Engineer: The target is a DUF2007 domain-containing protein from Weeksellaceae, possibly just one domain of it: MKNPVPVFESESEKEIITVKALLEDAGIAVTDSGADHPKEDNGLASLFVDLPDEARAFKIIDAWLQENESE

The starting binder is an antibody Fv: VH: EVQLVQSGAEVKKPGESLKISCKASGYTFTRYYIGWVRQMPGKGLEWMGIIDPYNGDTRYSPSFQGQVTISADKSISTAYLQWSSLKASDTAMYYCARSLGRVPLLAYWGQGTLVTVSS VL: DIQMTQSPSSLSASVGDRVTITCQASQDIEFLLNWYQQKPGKAPKLLIYDAEYLDTGVPSRFSGSGSGTDFTLTISSLQPEDIATYYCQQYDEDYPLTFGQGTKVEIK

In silico complex, binder last:
């Protein structure tokens, strides 16, 4: 991943797994913050995508959040 | 559904102040930036600036820096565009738009607020 | 600032015609280019993002291409409801957002 940018943060492991799967199903390569170096001492995990995928990732995440927030 | 509902049309005189609003619903207001776009009669679109409603940080187009104030009240999910002293050249349609996430991509637009400034 | 120059400024075409609108950036913006459609009396609508991706609900007759400084919006078969002004917009993070001057599309 040449130009990683953060696109999603959550305290929930289930949300991280779900969103990562959504992005990967769309063909977007994803890295989480816990891969090689645990970086979180505030309870948050983060998902990163390559810069060219940022807008598509936000489109997918936005659609997912609206489904869950309208619940 | 995401909605941005703007305040109604305004008829003003030069020198008067004005604050127009953009009320957001259907999403978490503080997760997305709100931008403002001007369209003078018969002209194209001009980006004015953007605000992060979480912390109130703004960024203005150089053409609009010092000319308007962009603000937000996150307690009522509302963004504002404000003039301290209107000019006739401020006559235009003004749109608010929500960026897609933190990416400055204007995916959702308000219906517009027509501001007419004339003697 | 990055200037965005659209061509043509206006055009008239028949229903069914292939329409091509171009947008040129004053410097390299990679793929950070969006297209908007504004029908008369309406707010703008996002059509294409990052040069080539159609927004949700946009008909497949619309397509976008290009990278760097030269970008193209194509309507493969013009329909009456495509009467609008089309704007390109760059969003390179180092510069203020700018729009092209617009291309007005009419049916002749």
């Amino acid at each position: 991943m040449k130009n990683p940018v953060p696109v999603f943060e959550s305290e929930s492991e289930k949300e991280i797994i779900t969103v990562k799967a959504l992005l990967e199903d769309a063909g977007i390569a994803v890295t989480d913050s816990g891969a090689d170096h645990p970086k979180e001492d505030n309870g948050l995990a983060s998902l990163f995508v390559d810069l060219p995928d940022e807008a598509r990732a936000f489109k997918i995440i936005d659609a997912w959040l609206q489904e869950n927030e309208s619940e | 559904e995401v909605q941005l509902v703007q305040s109604g049309a305004e008829v003003k005189k030069p020198g008067e102040s004005l604050k127009i609003s953009c009320k957001a619903s259907g999403y978490t207001f503080t997760r997305y930036y709100i931008g403002w776009v001007r369209q003078m009669p018969g002209k194209g679109l001009e980006w004015m600036g953007i605000i992060d409603p979480y912390n109130g940080d703004t960024r203005y187009s150089p053409s609009f820096q010092g000319q308007v104030t962009i603000s937000a009240d996150k307690s009522i999910s509302t963004a504002y565009l404000q003039w301290s002293s209107l000019k006739a050249s401020d006559t235009a349609m003004y749109y608010c738009a929500r960026s897609l996430g933190r990416v400055p991509l204007l995916a959702y637009w308000g219906q517009g607020t027509l501001v007419t400034v004339s003697s | 600032d990055i200037q965005m120059t659209q061509s043509p400024s206006s055009l008239s075409a028949s229903v069914g015609d292939r329409v091509t609108i171009t947008c040129q950036a004053s410097q390299d913006i990679e793929f950070l280019l969006n297209w908007y459609q504004q029908k008369p009396g309406k707010a703008p609508k996002l059509l294409i993002y990052d040069a080539e991706y159609l927004d949700t609900g946009v008909p497949s007759r619309f397509s976008g291409s290009g990278s760097g400084t030269d970008f193209t919006l194509t309507i493969s078969s013009l329909q009456p409801e495509d009467i609008a002004t089309y704007y390109c917009q760059q969003y390179d993070e180092d510069y203020p957002l700018t729009f092209g001057q617009g291309t007005k599309v009419e049916i002749k």

How does it sit?

Analyst: It lies against a helical face of the target. Heavy CDR-H3 covers target Glu54, Ala55, Phe58 and Lys59, while heavy Tyr32 and Arg98 hold target Asp62. CDR-H1 reaches Leu65 and Glu69, and the light chain meets Pro52, Ala55, Arg56 and Lys59. Numbering is sequential along each chain. All structures and changes in binding here are computed, not measured.

Engineer: What does heavy Y108Q do, in CDR-H3?

Analyst: Tyr108 only grazes target Asp62, and the mutant ranks about level with the parent sequence. Gln108 makes no lasting contact. Heavy Leu105 picks up target Lys59 while heavy Val103 loses Phe58. The ring seems dispensable, but the mutation is not kept.

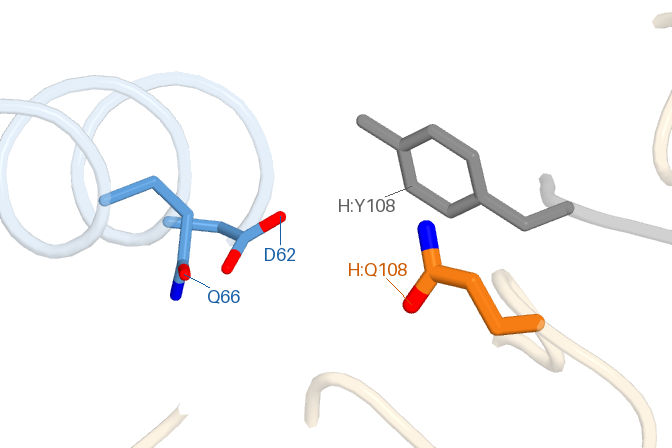
Heavy Y108Q is shown near target Asp62 and Gln66, with the old side chain gray, the new one orange and target residues blue. Only one of the repeated predictions is pictured each time, with dashes for its possible hydrogen bonds; some don't hold up in repeat predictions, and the text doesn't count them.

Engineer: And heavy R31L, in CDR-H1?

Analyst: Arg31 rests against target Leu65. Predicted affinity hardly moves. Leucine only brushes Leu65, so a nonpolar partner apparently offers no advantage over arginine's long stem. Arg31 stays.

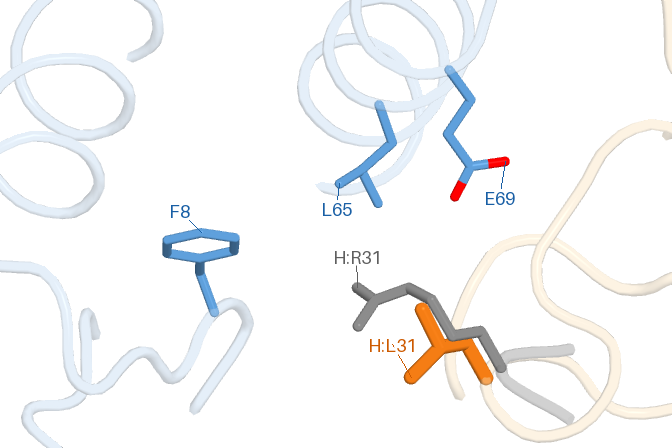
Heavy R31L is shown with target Phe8, Leu65 and Glu69.

Engineer: What about light Y49I?

Analyst: This framework tyrosine lies across target Ala55, Arg56 and Lys59. The variant is predicted to bind about as well, and the parent sequence stands. Isoleucine retains only Lys59, which suggests that nonpolar bulk there can substitute for the ring.

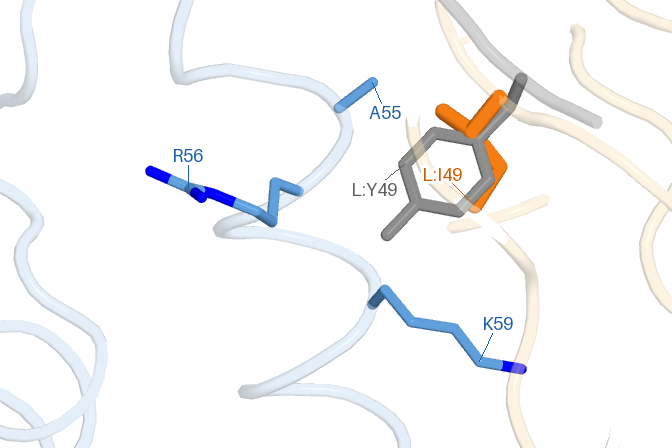
Light Y49I is shown with target Ala55, Arg56 and Lys59.

Engineer: Suppose that position takes serine, light Y49S.

Analyst: Replacing the same tyrosine over Ala55, Arg56 and Lys59 now makes predicted affinity fall sharply, and no reliable binding arrangement emerges. Small, polar serine probably cannot cover the stem of Lys59 as tyrosine and isoleucine do.

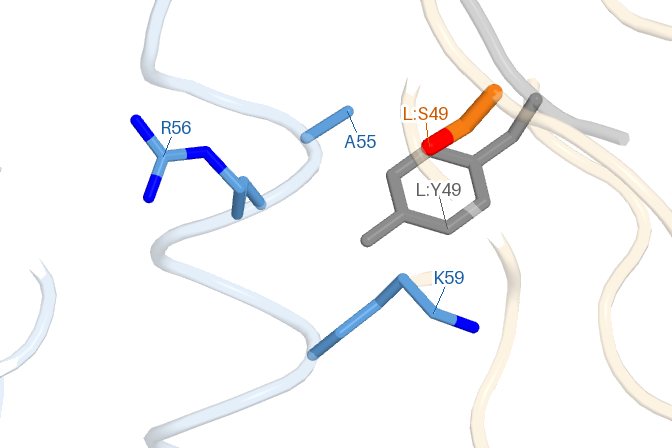
Light Y49S is shown with target Ala55, Arg56 and Lys59.

Engineer: How does heavy R98K fare?

Analyst: Arg98, at the base of CDR-H3, forms a salt bridge with target Asp62. The mutant ranks higher and becomes the parent sequence. Lysine keeps the bridge, the backbone of heavy Gly101 gains a hydrogen bond to Asp62, and heavy Leu100 shifts its contact from Asp62 to Ala55. The slimmer charged group may let the loop settle closer around the aspartate.

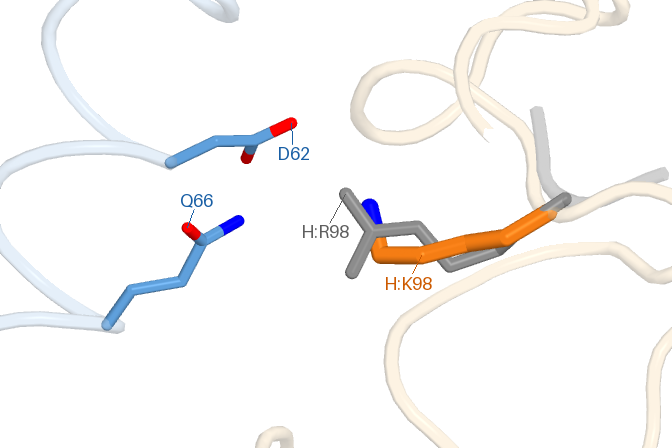
Heavy R98K is shown with target Asp62 and Gln66.

Engineer: And light D55E, in CDR-L2?

Analyst: Asp55 pairs with the charge of target Lys59. Glutamate makes a far poorer predicted binder, with no dependable placement on the target. Since the charge is unchanged, the extra methylene may put the carboxylate out of position.

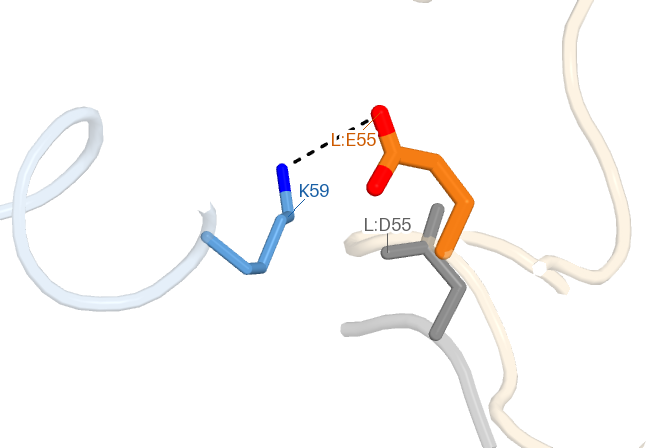
Light D55E is shown with target Lys59.

Engineer: What happens with heavy T28S and light Y53N together?

Analyst: Thr28 in CDR-H1 hydrogen-bonds to target Glu69 through backbone and side chain, and Tyr53 in CDR-L2 leans on target Arg56. The pair ranks much lower, leaving the complex unresolved. Serine keeps a hydroxyl, whereas asparagine gives up an aromatic face suited to arginine, but this trial cannot separate their effects.

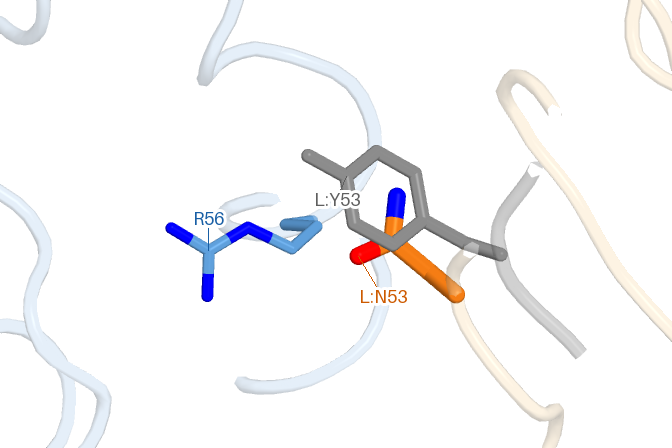
Light Y53N is shown with target Arg56.

Engineer: Take light L32Y with light D94N.

Analyst: Neither Leu32 in CDR-L1 nor Asp94 in CDR-L3 touches the target consistently. Together the mutations are predicted to boost binding, and both enter the parent sequence. Tyr32 just reaches target Leu51, while Asn94 stays clear. Added surface could help, as could removing a negative charge from the binder of an acidic target. The contacts explain little, and neither mutation can be credited alone.

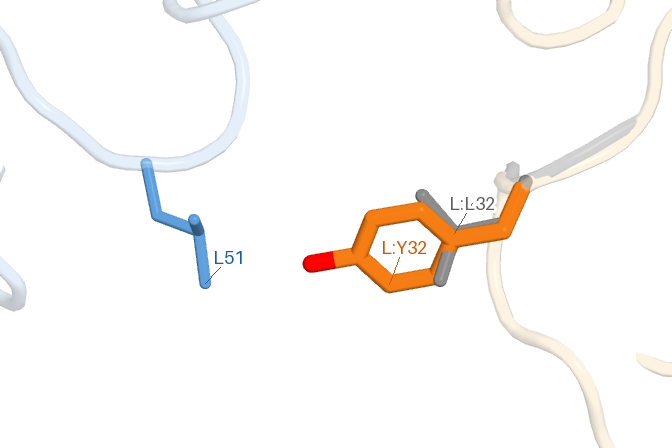
Light L32Y is shown with target Leu51.

Engineer: What does heavy L100F do?

Analyst: Leu100 in CDR-H3 nestles against target Ala55, Phe58 and Lys59. The variant is predicted to bind worse. Phenylalanine holds only Lys59, and a new hydrogen bond from light Thr56 to that lysine does not compensate. The rigid ring probably fits the space less well.

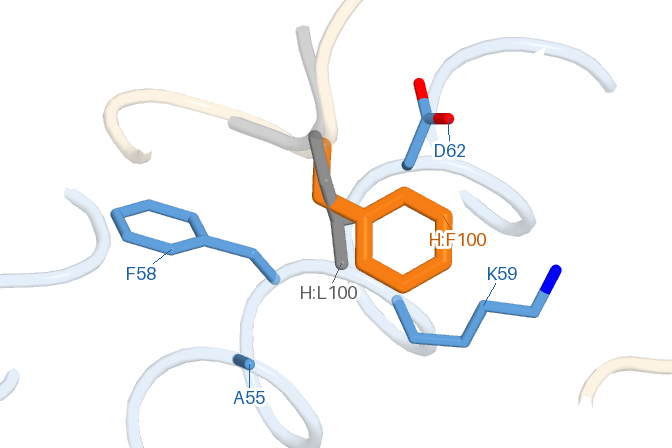
Heavy L100F is shown with target Ala55, Phe58, Lys59 and Asp62.

Engineer: And light F31L?

Analyst: Phe31 in CDR-L1 sits against target Pro52. Predicted affinity falls steeply, and the Fv has no trustworthy position. Aromatic faces stack well on proline rings, an interaction that leucine presumably cannot match.

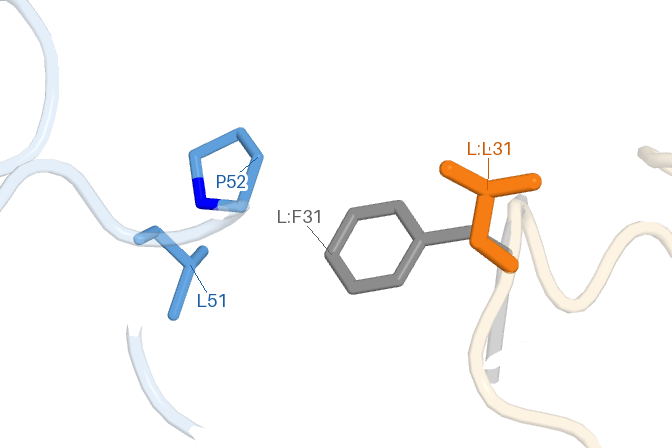
Light F31L is shown with target Leu51 and Pro52.

Engineer: How about light D50Q?

Analyst: Asp50 in CDR-L2 has only glancing contact with target Pro52 and Ala55. Glutamine ranks far lower, without a convincing bound structure. Such faint contacts do not explain the drop, though the longer side chain may crowd the interface, or the lost charge may matter.

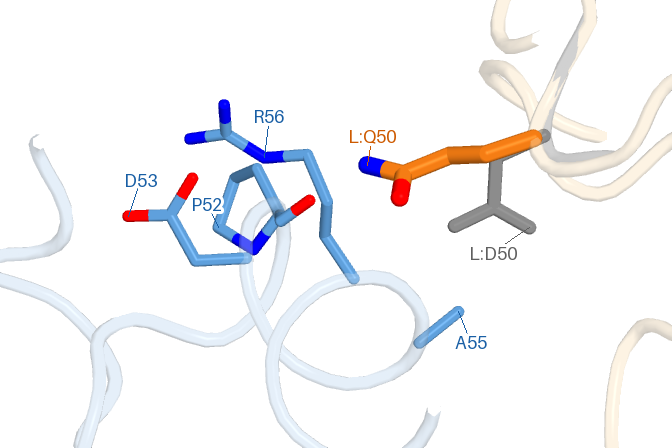
Light D50Q is laid onto the earlier design's pose, beside target Pro52, Asp53, Ala55 and Arg56.

Engineer: What comes of heavy L105F?

Analyst: Leu105 in CDR-H3 skims target Ala55. The mutation is predicted to diminish binding greatly. Phenylalanine presses more firmly on Ala55, but heavy Arg31 loses Leu65, heavy Arg102 loses Phe58, and heavy Gly101 loses its bond to Asp62. The larger ring seems to wedge the heavy chain away.

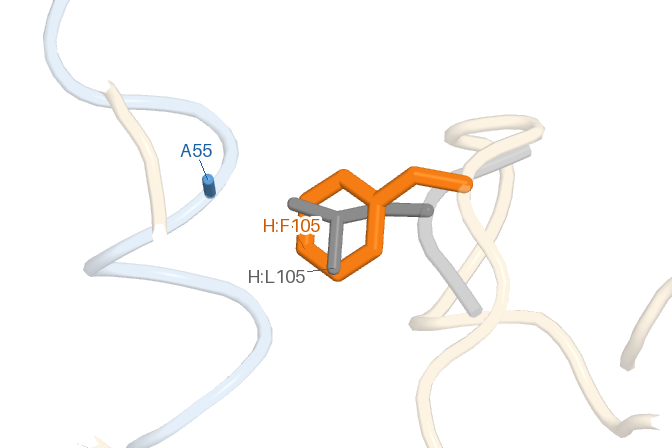
Heavy L105F is shown with target Ala55.

Engineer: Consider heavy R31D with light Y32K.

Analyst: In the current parent sequence, Arg31 touches target Leu65 and forms a salt bridge with Glu69, while Tyr32 grazes Leu51. The double mutant is a poorer predicted binder. Neither new residue keeps a stable contact. Aspartate could repel Glu69, and lysine is a poor partner for leucine, so either may contribute.

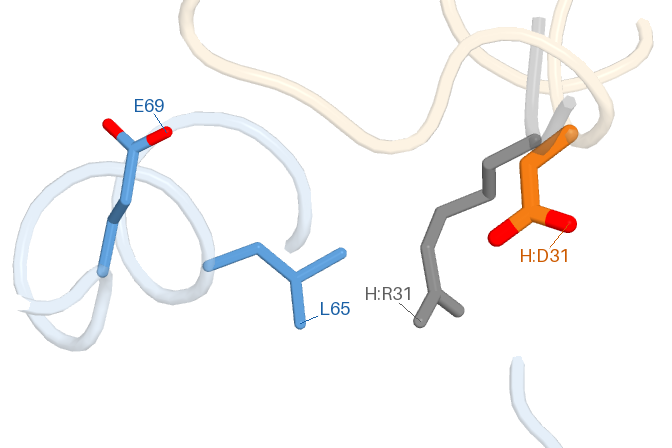
Heavy R31D is shown with target Leu65 and Glu69.

Engineer: And heavy L100I with light Y32F?

Analyst: Leu100 meets target Ala55, Phe58 and Lys59, and Tyr32 is at the edge of Leu51. The ranking is essentially unchanged, so neither mutation is kept. Isoleucine holds Phe58 and Lys59 but not Ala55, and the salt bridge from heavy Lys98 to Asp62 disappears. Light Phe32 and Phe31 both settle against Leu51. Gains and losses may cancel.

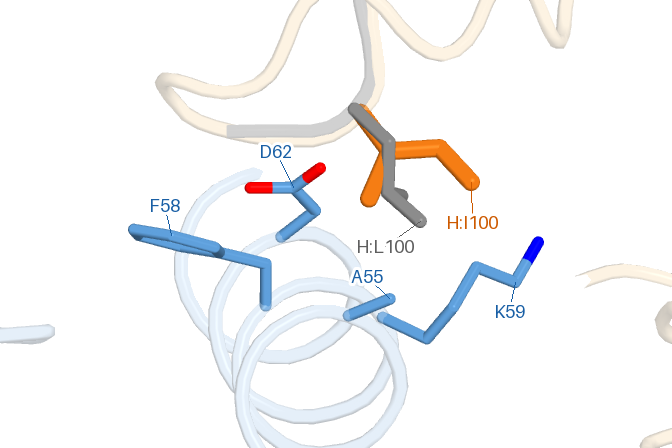
Heavy L100I is shown with target Ala55, Phe58, Lys59 and Asp62.

Engineer: What does heavy V103I do?

Analyst: Val103 in CDR-H3 lies against target Glu54 and Phe58. Predicted affinity rises, making this the new parent sequence. Isoleucine keeps those contacts and adds Ala55, while light Phe31 gains Leu51. The extra carbon probably fills a small gap while preserving valine's branched shape.

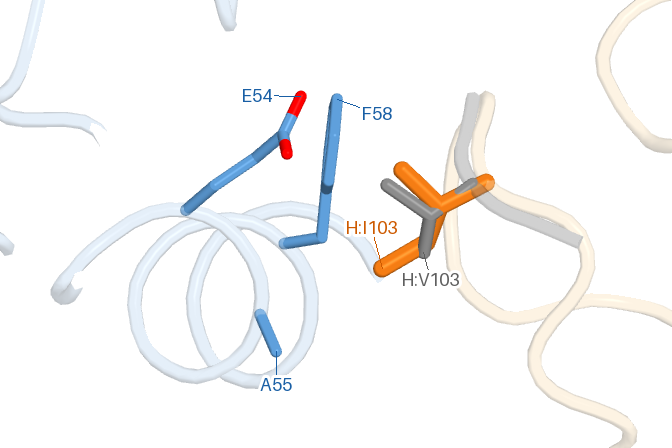
Heavy V103I is shown with target Glu54, Ala55 and Phe58.

Engineer: What about heavy L100N?

Analyst: Leu100 still covers target Ala55, Phe58 and Lys59. With asparagine the design is predicted to bind far worse, and no credible docking results. The size is similar, so the likely cost is a polar amide against a largely nonpolar patch.

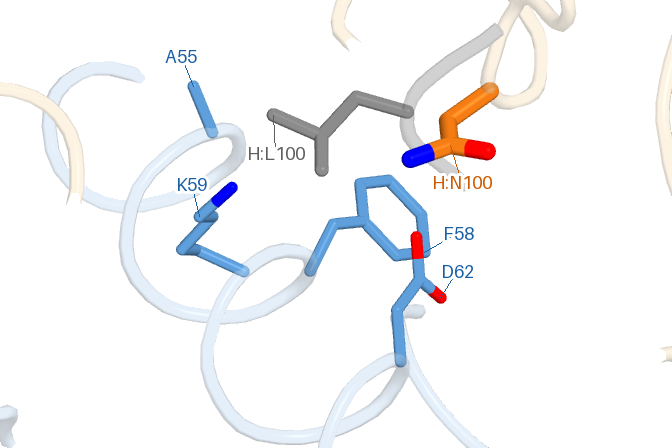
Heavy L100N is laid onto the earlier design's pose, beside target Ala55, Phe58, Lys59 and Asp62.

Engineer: And heavy G101V?

Analyst: Gly101 in CDR-H3 hydrogen-bonds to target Asp62 through its backbone. The variant ranks far below the parent sequence. Valine touches Phe58, and heavy Leu100 and Tyr108 reach Asp62, but the glycine's bond is gone. Also lost are heavy Thr28's backbone bond to Glu69, Leu100's contact with Ala55 and light Phe31's with Leu51. A branched side chain likely distorts the loop and shifts the Fv.

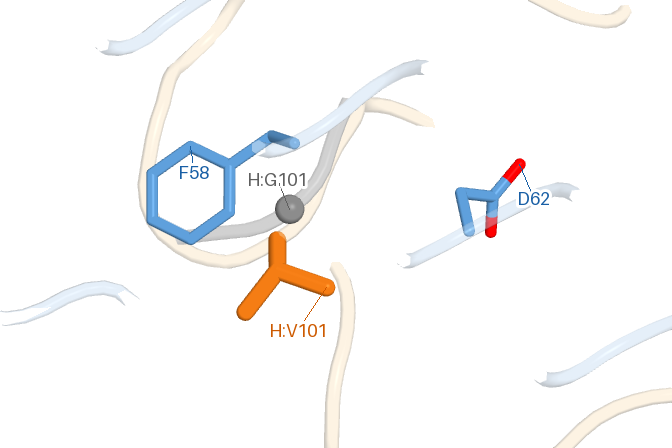
Heavy G101V is shown with target Phe58 and Asp62.

Engineer: Which design comes out best overall?

Analyst: The one carrying heavy R98K and V103I with light L32Y and D94N. It ranks far higher than the start, with moderate confidence in its predicted interface. Its sequence is: VH: EVQLVQSGAEVKKPGESLKISCKASGYTFTRYYIGWVRQMPGKGLEWMGIIDPYNGDTRYSPSFQGQVTISADKSISTAYLQWSSLKASDTAMYYCAKSLGRIPLLAYWGQGTLVTVSS VL: DIQMTQSPSSLSASVGDRVTITCQASQDIEFYLNWYQQKPGKAPKLLIYDAEYLDTGVPSRFSGSGSGTDFTLTISSLQPEDIATYYCQQYDENYPLTFGQGTKVEIK

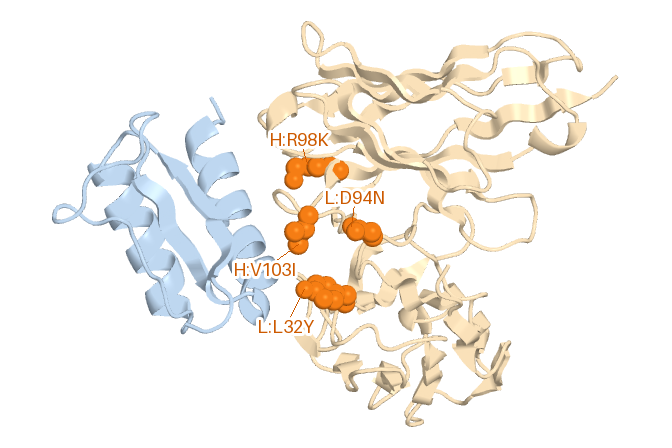
The whole final complex is shown with the target pale blue, the binder pale orange and side chains that differ from the start as orange spheres.

Engineer: So what does this target want from a binder?

Analyst: The predictions favor closely fitted aliphatic side chains over target Ala55 and Phe58, with leucine at heavy 100 and isoleucine at heavy 103. Target Asp62 is best served by heavy Lys98, heavy Tyr32 and the backbone of heavy Gly101. On the light chain, they favor an aromatic residue at 31 against Pro52, nonpolar bulk at 49, and aspartate at both 50 and 55, the latter paired with target Lys59. Heavy Thr28 and light Tyr53 are worth retaining, though changed only together.

They disfavor phenylalanine at heavy 100 or 105, asparagine at heavy 100, valine at heavy 101 and serine at light 49. Lengthening either of those light-chain aspartates also looks costly, even when the charge is preserved.